The target was the hemin receptor from Azospirillaceae.

Target sequence: MMSPKNIEMVTVSFGRLALSKAKVADDFYNRLFEIDPSLRKLFKSDMKAQGEKLMMTMSIAVSNLKNPNAIRNTVVNLGKRHVTYGVTKKDYQTVAQALLFAIEKNLGDAFTPEIKTAWVEMYTVVAGMMQEAA

Starting nanobody, numbered sequentially along its chain: QVQLVESGGGVVQPGRSLRLSCAASGFTSGVYMMGWYRQAPGKQRELVASIYDIANYTNYADSVKGRFTISRDNSKNTMYLQMNSLKPEDTAVYYCAKARSAYSLDPLYWGQGTQVTVSS

All structures and binding effects described here were predicted by computation rather than measured.

The first candidate combined Y57F in CDR2 with Y103L in CDR3, and predicted affinity fell. In the starting binder, Y57 lay against target K116, T117 and V120 and hydrogen-bonded to T117. Binder Y103 rested on target R72 and M129, hydrogen-bonded to R72 and paired its backbone with that of target M1. The substitutions removed both hydroxyls and one aromatic ring, but the candidate could not be placed reliably on the target, and the loss could not be assigned to either alone.

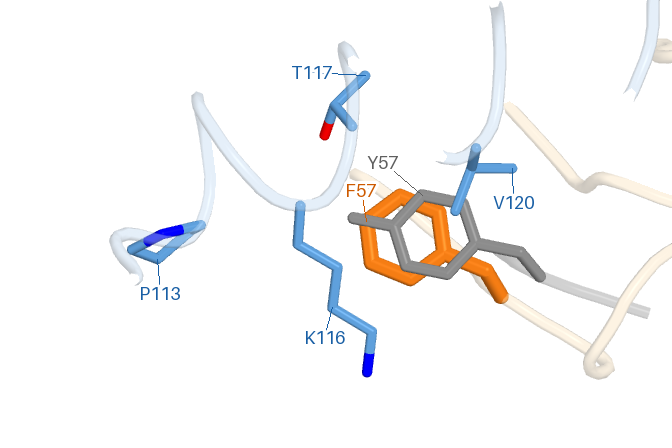
Y57F is shown near target P113, K116, T117 and V120, with the old side chain in gray, the new one in orange and target residues in blue. Throughout, dashed lines are the polar contacts of just the one model drawn; the description keeps to bonds found in a majority of the models.

Y103F alone also made the nanobody less likely to bind, by the model. Phenylalanine kept the ring that had lain against target R72 and M129 and lacked only the hydroxyl. This suggested that the hydrogen bond to R72 mattered in the starting design, although no dependable structure was obtained to confirm it.

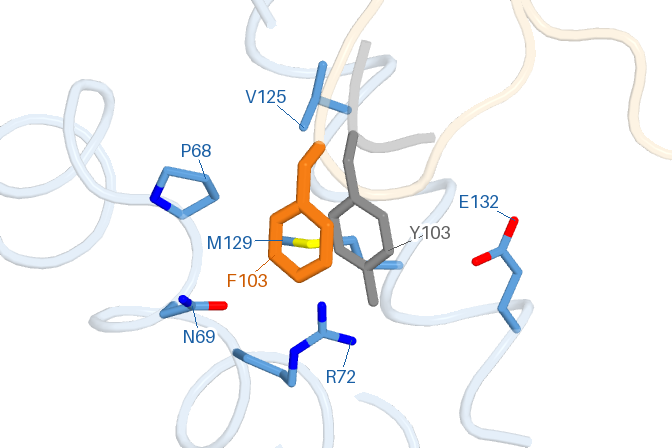
Y103F is shown near target R72, V125, M129 and E132.

In CDR2, Y52F gave a predicted loss. Binder Y52 had touched target V120 and E121 and formed a hydrogen bond to E121, whose carboxylate is a natural partner for a tyrosine hydroxyl. Removal of that donor was a plausible cause, but the new binding geometry was uncertain.

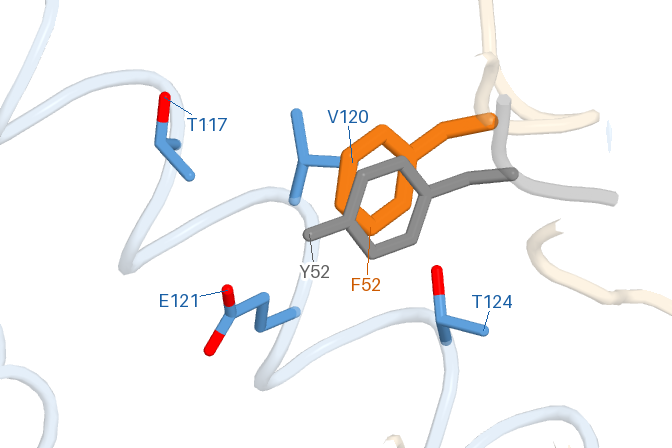
Y52F appears beside target T117, V120, E121 and T124.

The CDR1 substitution Y32T left predicted affinity about the same. Both tyrosine and threonine only grazed target T124, so the large ring appeared to contribute little. A hydrogen bond formed elsewhere, between binder Y57 and the backbone of target P113, without evident benefit. The starting design remained the parent sequence.

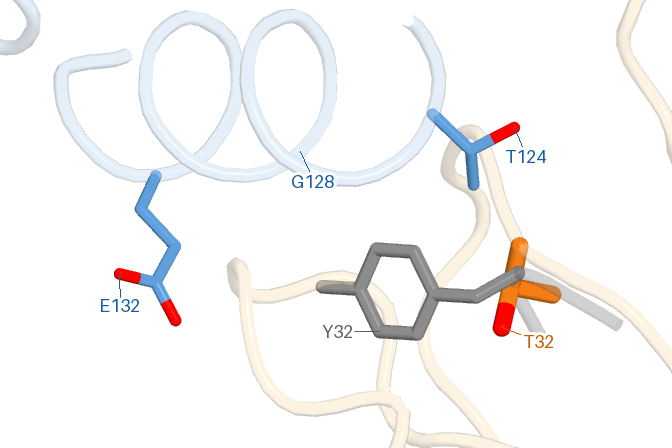
Y32T is drawn with target T124, G128 and E132.

With A55L in CDR2, predicted affinity rose sharply. Alanine had offered only a backbone hydrogen bond to target Q93. Leucine kept that bond and extended its side chain onto target A96 and Q97, while binder N59 came into contact with target T117. The longer nonpolar side chain probably covered helical surface that alanine could not reach, without disturbing the backbone anchor. This candidate became the parent sequence.

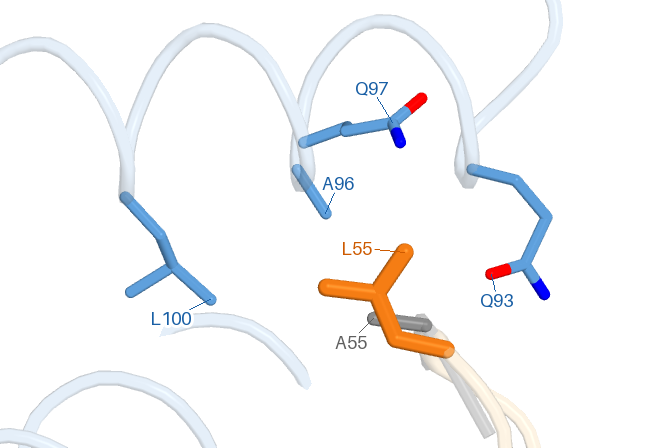
A55L is shown beside target Q93, A96, Q97 and L100.

The candidate V31F/L55V was less likely to bind than its parent, according to the model. In CDR1, V31 had contacted target A127 and Q131, with a backbone hydrogen bond to Q131. F31 lacked that bond but also reached target K89, Y92 and Q93. Binder V55 lost the backbone bond to target Q93 and the contact with Q97, lying instead against A96, L100 and V120. Elsewhere, binder D53 formed a salt bridge with target K89, and binder I54 met target Y92 and Q93. The added contacts evidently did not compensate, though this pair alone could not show which substitution was responsible.

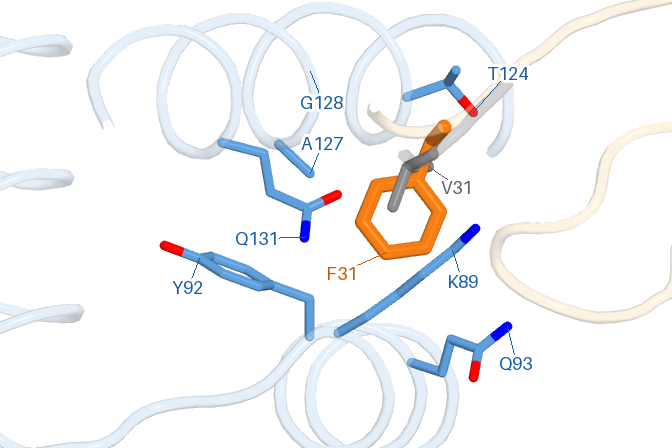
V31F is shown among target K89, Y92, Q93, A127 and Q131.

Y52F/S104T produced no appreciable change in predicted affinity and was not carried forward. Binder F52 retained the contacts with target V120 and E121 but not T124. In CDR3, S104 had lain against target M1 and shared a backbone hydrogen bond with it, whereas T104 scarcely reached it. In this parent, unlike the starting design, Y52 had no modelled hydrogen bond to E121, which might explain why its hydroxyl now seemed dispensable. Compensation by S104T could not be excluded.

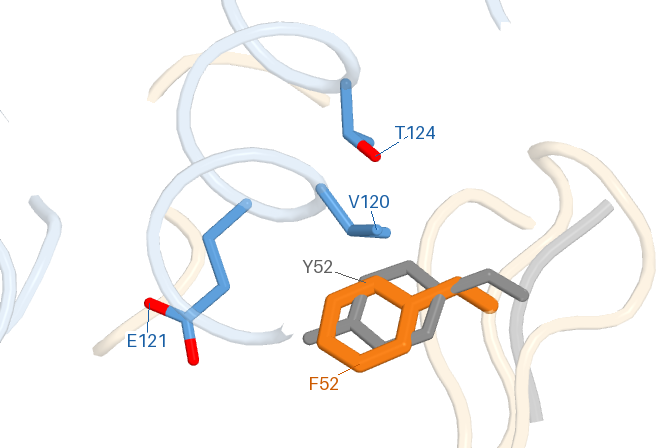
Y52F is drawn with target V120, E121 and T124.

A large predicted loss followed Y52K/Y57H. The two binder tyrosines had together covered one target helix, Y57 at K116, T117 and V120, and Y52 at V120, E121 and T124. A flexible, charged lysine and a smaller, polar histidine were presumably poor replacements around the nonpolar V120. No trustworthy complex emerged, and their separate effects remained unresolved.

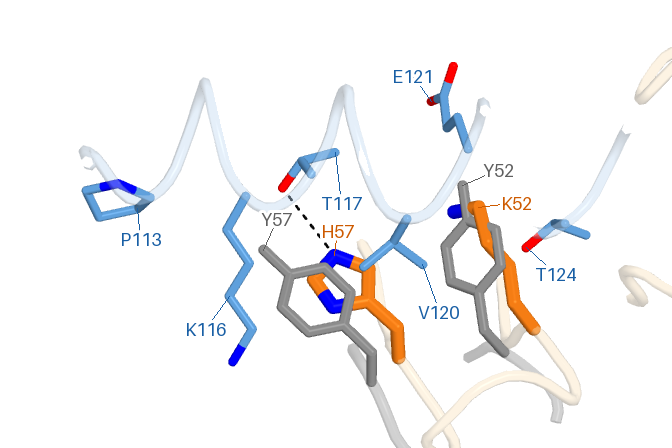
Y52K and Y57H are shown along target K116, T117, V120, E121 and T124.

Predicted affinity fell steeply with M33R/L55A. In CDR1, M33 had only brushed target T124, and arginine found no consistent partner. Binder A55 touched target V120 but lost leucine's contacts with A96 and Q97 and the backbone bond to Q93, while binder N59 left target T117. Target K89 gained a hydrogen bond to the backbone of binder G30 and a salt bridge to binder D53. Reversal of the favorable A55L probably accounted for much of the decline, although arginine may have added to it.

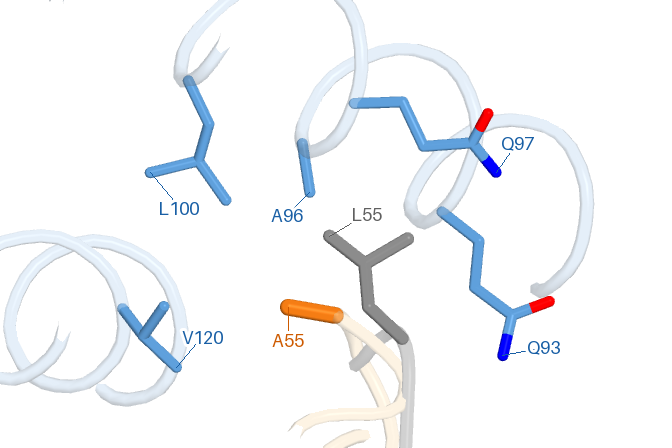
L55A appears beside target Q93, A96, Q97, L100 and V120.

By the model, Y52R made binding far less likely. Arginine might in principle have paired with target E121, but the tyrosine it replaced had also lain against V120 and T124. The candidate had no reliable docked position, so it could only be inferred that this site suited an aromatic ring better than a complementary charge.

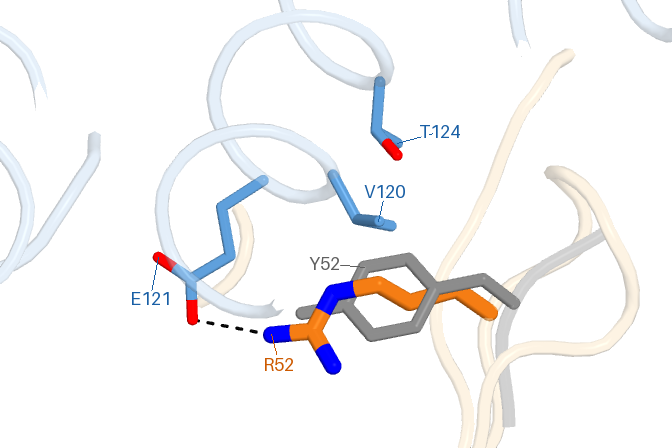
Y52R is shown near target V120, E121 and T124.

D53H in CDR2 was essentially neutral for predicted affinity, and the parent sequence was retained. Both residues hydrogen-bonded to target Q93 through the binder backbone. Such a bond does not require a particular side chain, which probably explained the tolerance of a different shape and charge.

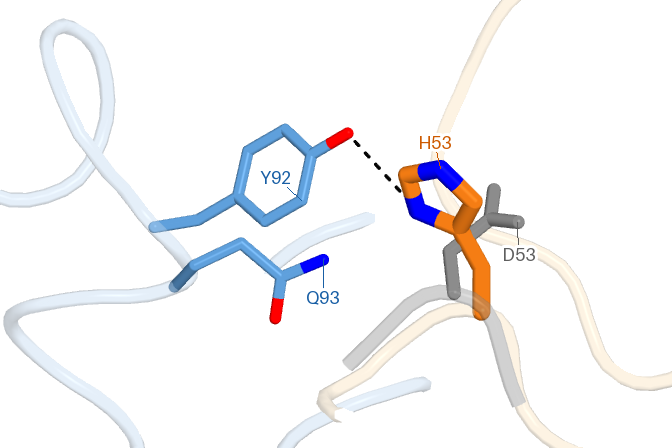
D53H is drawn with target Y92 and Q93.

On its own, V31F brought a predicted gain. Phenylalanine preserved valine's contacts with target A127 and Q131 and added K89 and Y92, although the backbone bond to Q131 was absent from this structure. The larger ring thus spanned two target helices, and its packing against a tyrosine and a long lysine side chain was the likely benefit. The result also pointed to L55V as the liability in the earlier pair. V31F joined A55L in the parent sequence.

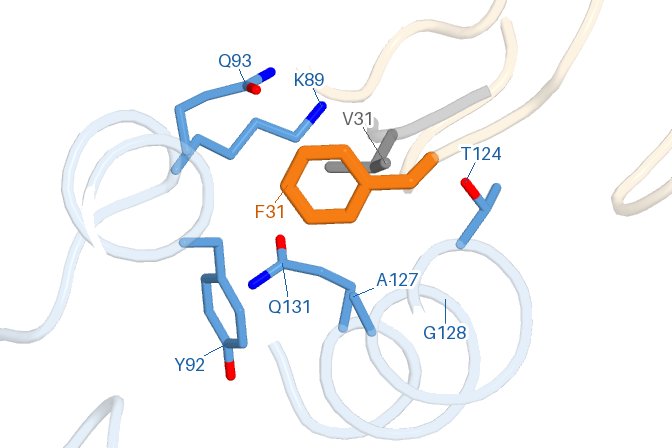
V31F appears with target K89, Y92, A127 and Q131.

Predicted affinity rose with Y32T/A102G. Binder position 32 remained peripheral, with threonine lightly touching target M1 as well as T124. In CDR3, A102 had held no persistent contact in the parent, whereas G102 made a backbone hydrogen bond to target R72. Binder Y52 regained its hydrogen bond to target E121, and the backbones of binder D106 and target M1 paired. Glycine's conformational freedom may have let the loop settle more favorably. The earlier neutrality of Y32T was consistent with this, but A102G was never examined alone. Both substitutions entered the parent sequence.

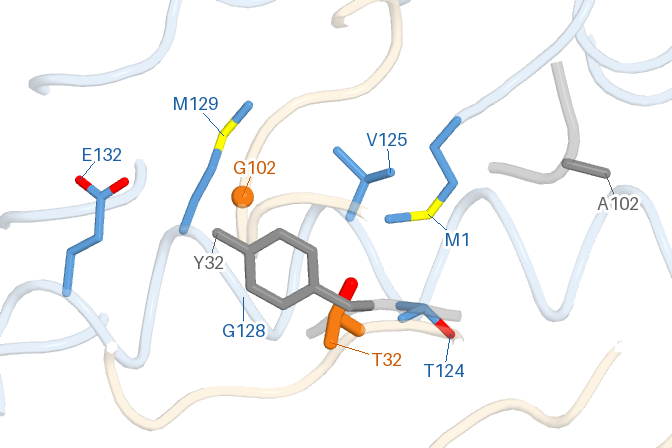
Y32T and A102G are shown near target M1, T124, V125, G128, M129 and E132, with the old binder superimposed on the new pose.

The Y52T candidate was modelled as less likely to bind. Threonine still touched target V120 but lost both the packing and the hydrogen bond with E121. Binder M33 now contacted E121, and the backbone bond between binder D106 and target M1 disappeared. A hydroxyl on so short a side chain apparently could not substitute for the reach and surface of tyrosine.

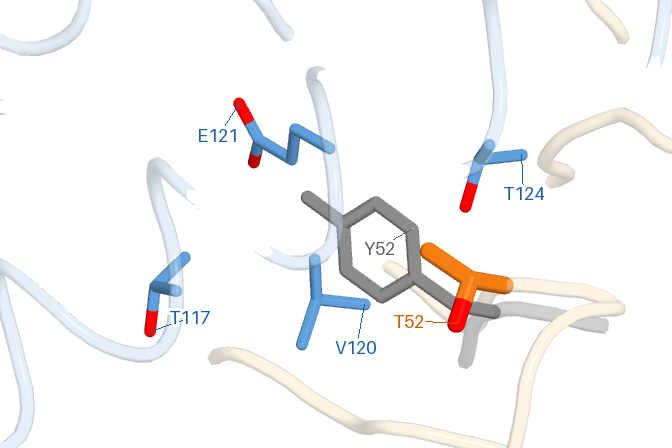
Y52T is shown beside target T117, V120, E121 and T124.

S101D in CDR3 lowered predicted affinity. Serine had made only glancing contact with target G128 and E132, and aspartate kept no stable contact. Binder Y103 gained a hydrogen bond to target R72 and packing against E132, but binder D106 lost its backbone bond to target M1. A negative charge near E132 may have shifted the loop, though these mixed changes did not clearly explain the result.

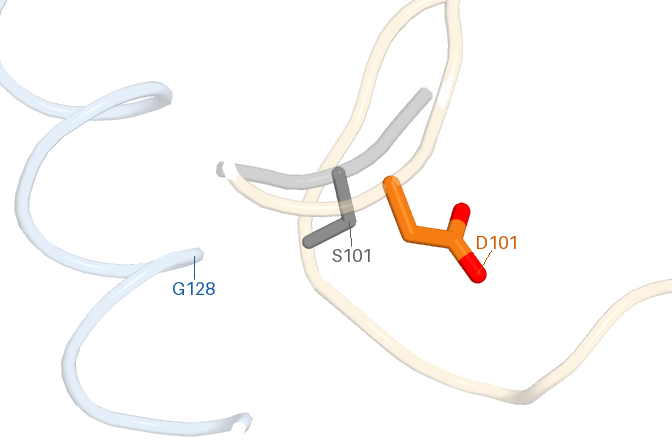
S101D is drawn with target G128.

L55V alone resulted in a predicted loss. Leucine had lain against target Q93, A96 and Q97 while holding the backbone bond to Q93. Valine again lost that bond and sat against A96, L100 and V120. New contacts of binder F31 with target Q93 and binder I54 with target Y92 did not make up the difference. Because both side chains are hydrophobic, shape was the probable cause, with the shorter, β-branched valine fitting this helix less well.

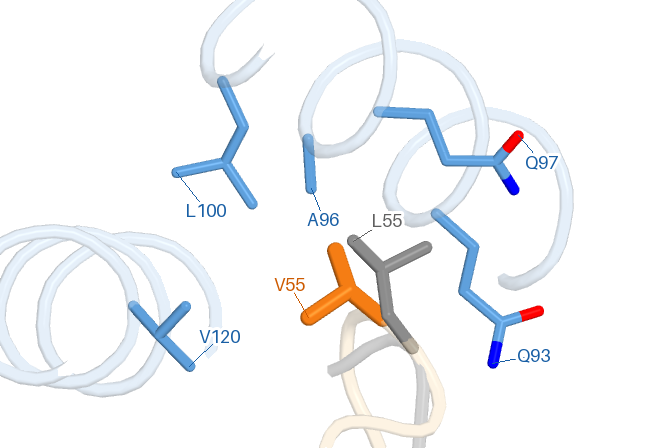
L55V appears among target Q93, A96, Q97, L100 and V120.

The best design overall carried V31F/Y32T/A55L/A102G. Its interface was modelled with confidence, and its predicted affinity was far above that of the starting nanobody.

Final sequence: QVQLVESGGGVVQPGRSLRLSCAASGFTSGFTMMGWYRQAPGKQRELVASIYDILNYTNYADSVKGRFTISRDNSKNTMYLQMNSLKPEDTAVYYCAKARSGYSLDPLYWGQGTQVTVSS

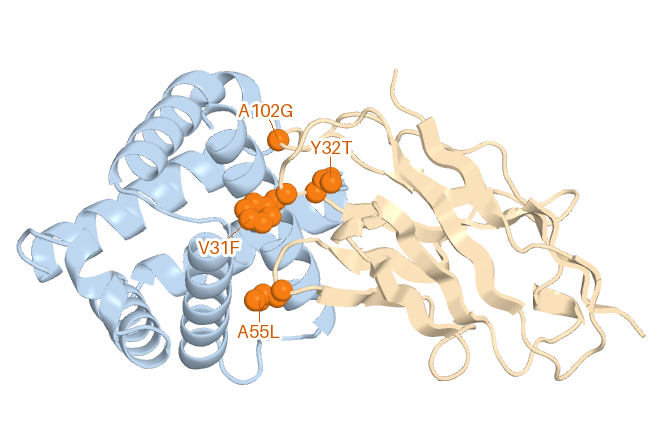
The final complex is shown with the target in pale blue, the binder in pale orange and the side chains that differ from the start as orange spheres.

Taken together, the predictions favored large nonpolar and aromatic side chains laid across the target helices. Binder position 55 did best with leucine, which covered target A96 and Q97 while keeping the backbone bond to Q93. Position 31 favored phenylalanine, bridging target K89 and Y92 to A127 and Q131. Position 52 called for an aromatic ring against target V120 and E121, most dependably tyrosine. Binder I54 and Y57 completed this surface around target V120, although I54 was never varied and Y57 was changed only in pairs.

In CDR3, the predictions favored a loop that offered backbone hydrogen bonds to target R72, M1 and M2, as seen with G102 (introduced alongside T32), S104 and D106, and that kept binder Y103 against R72. Binder positions 32 and 53 tolerated the replacements tried. The model disfavored a positive charge or a short side chain at 52, a residue smaller than leucine at 55, aspartate at 101 and, at least in the starting design, removal of the hydroxyl at 103.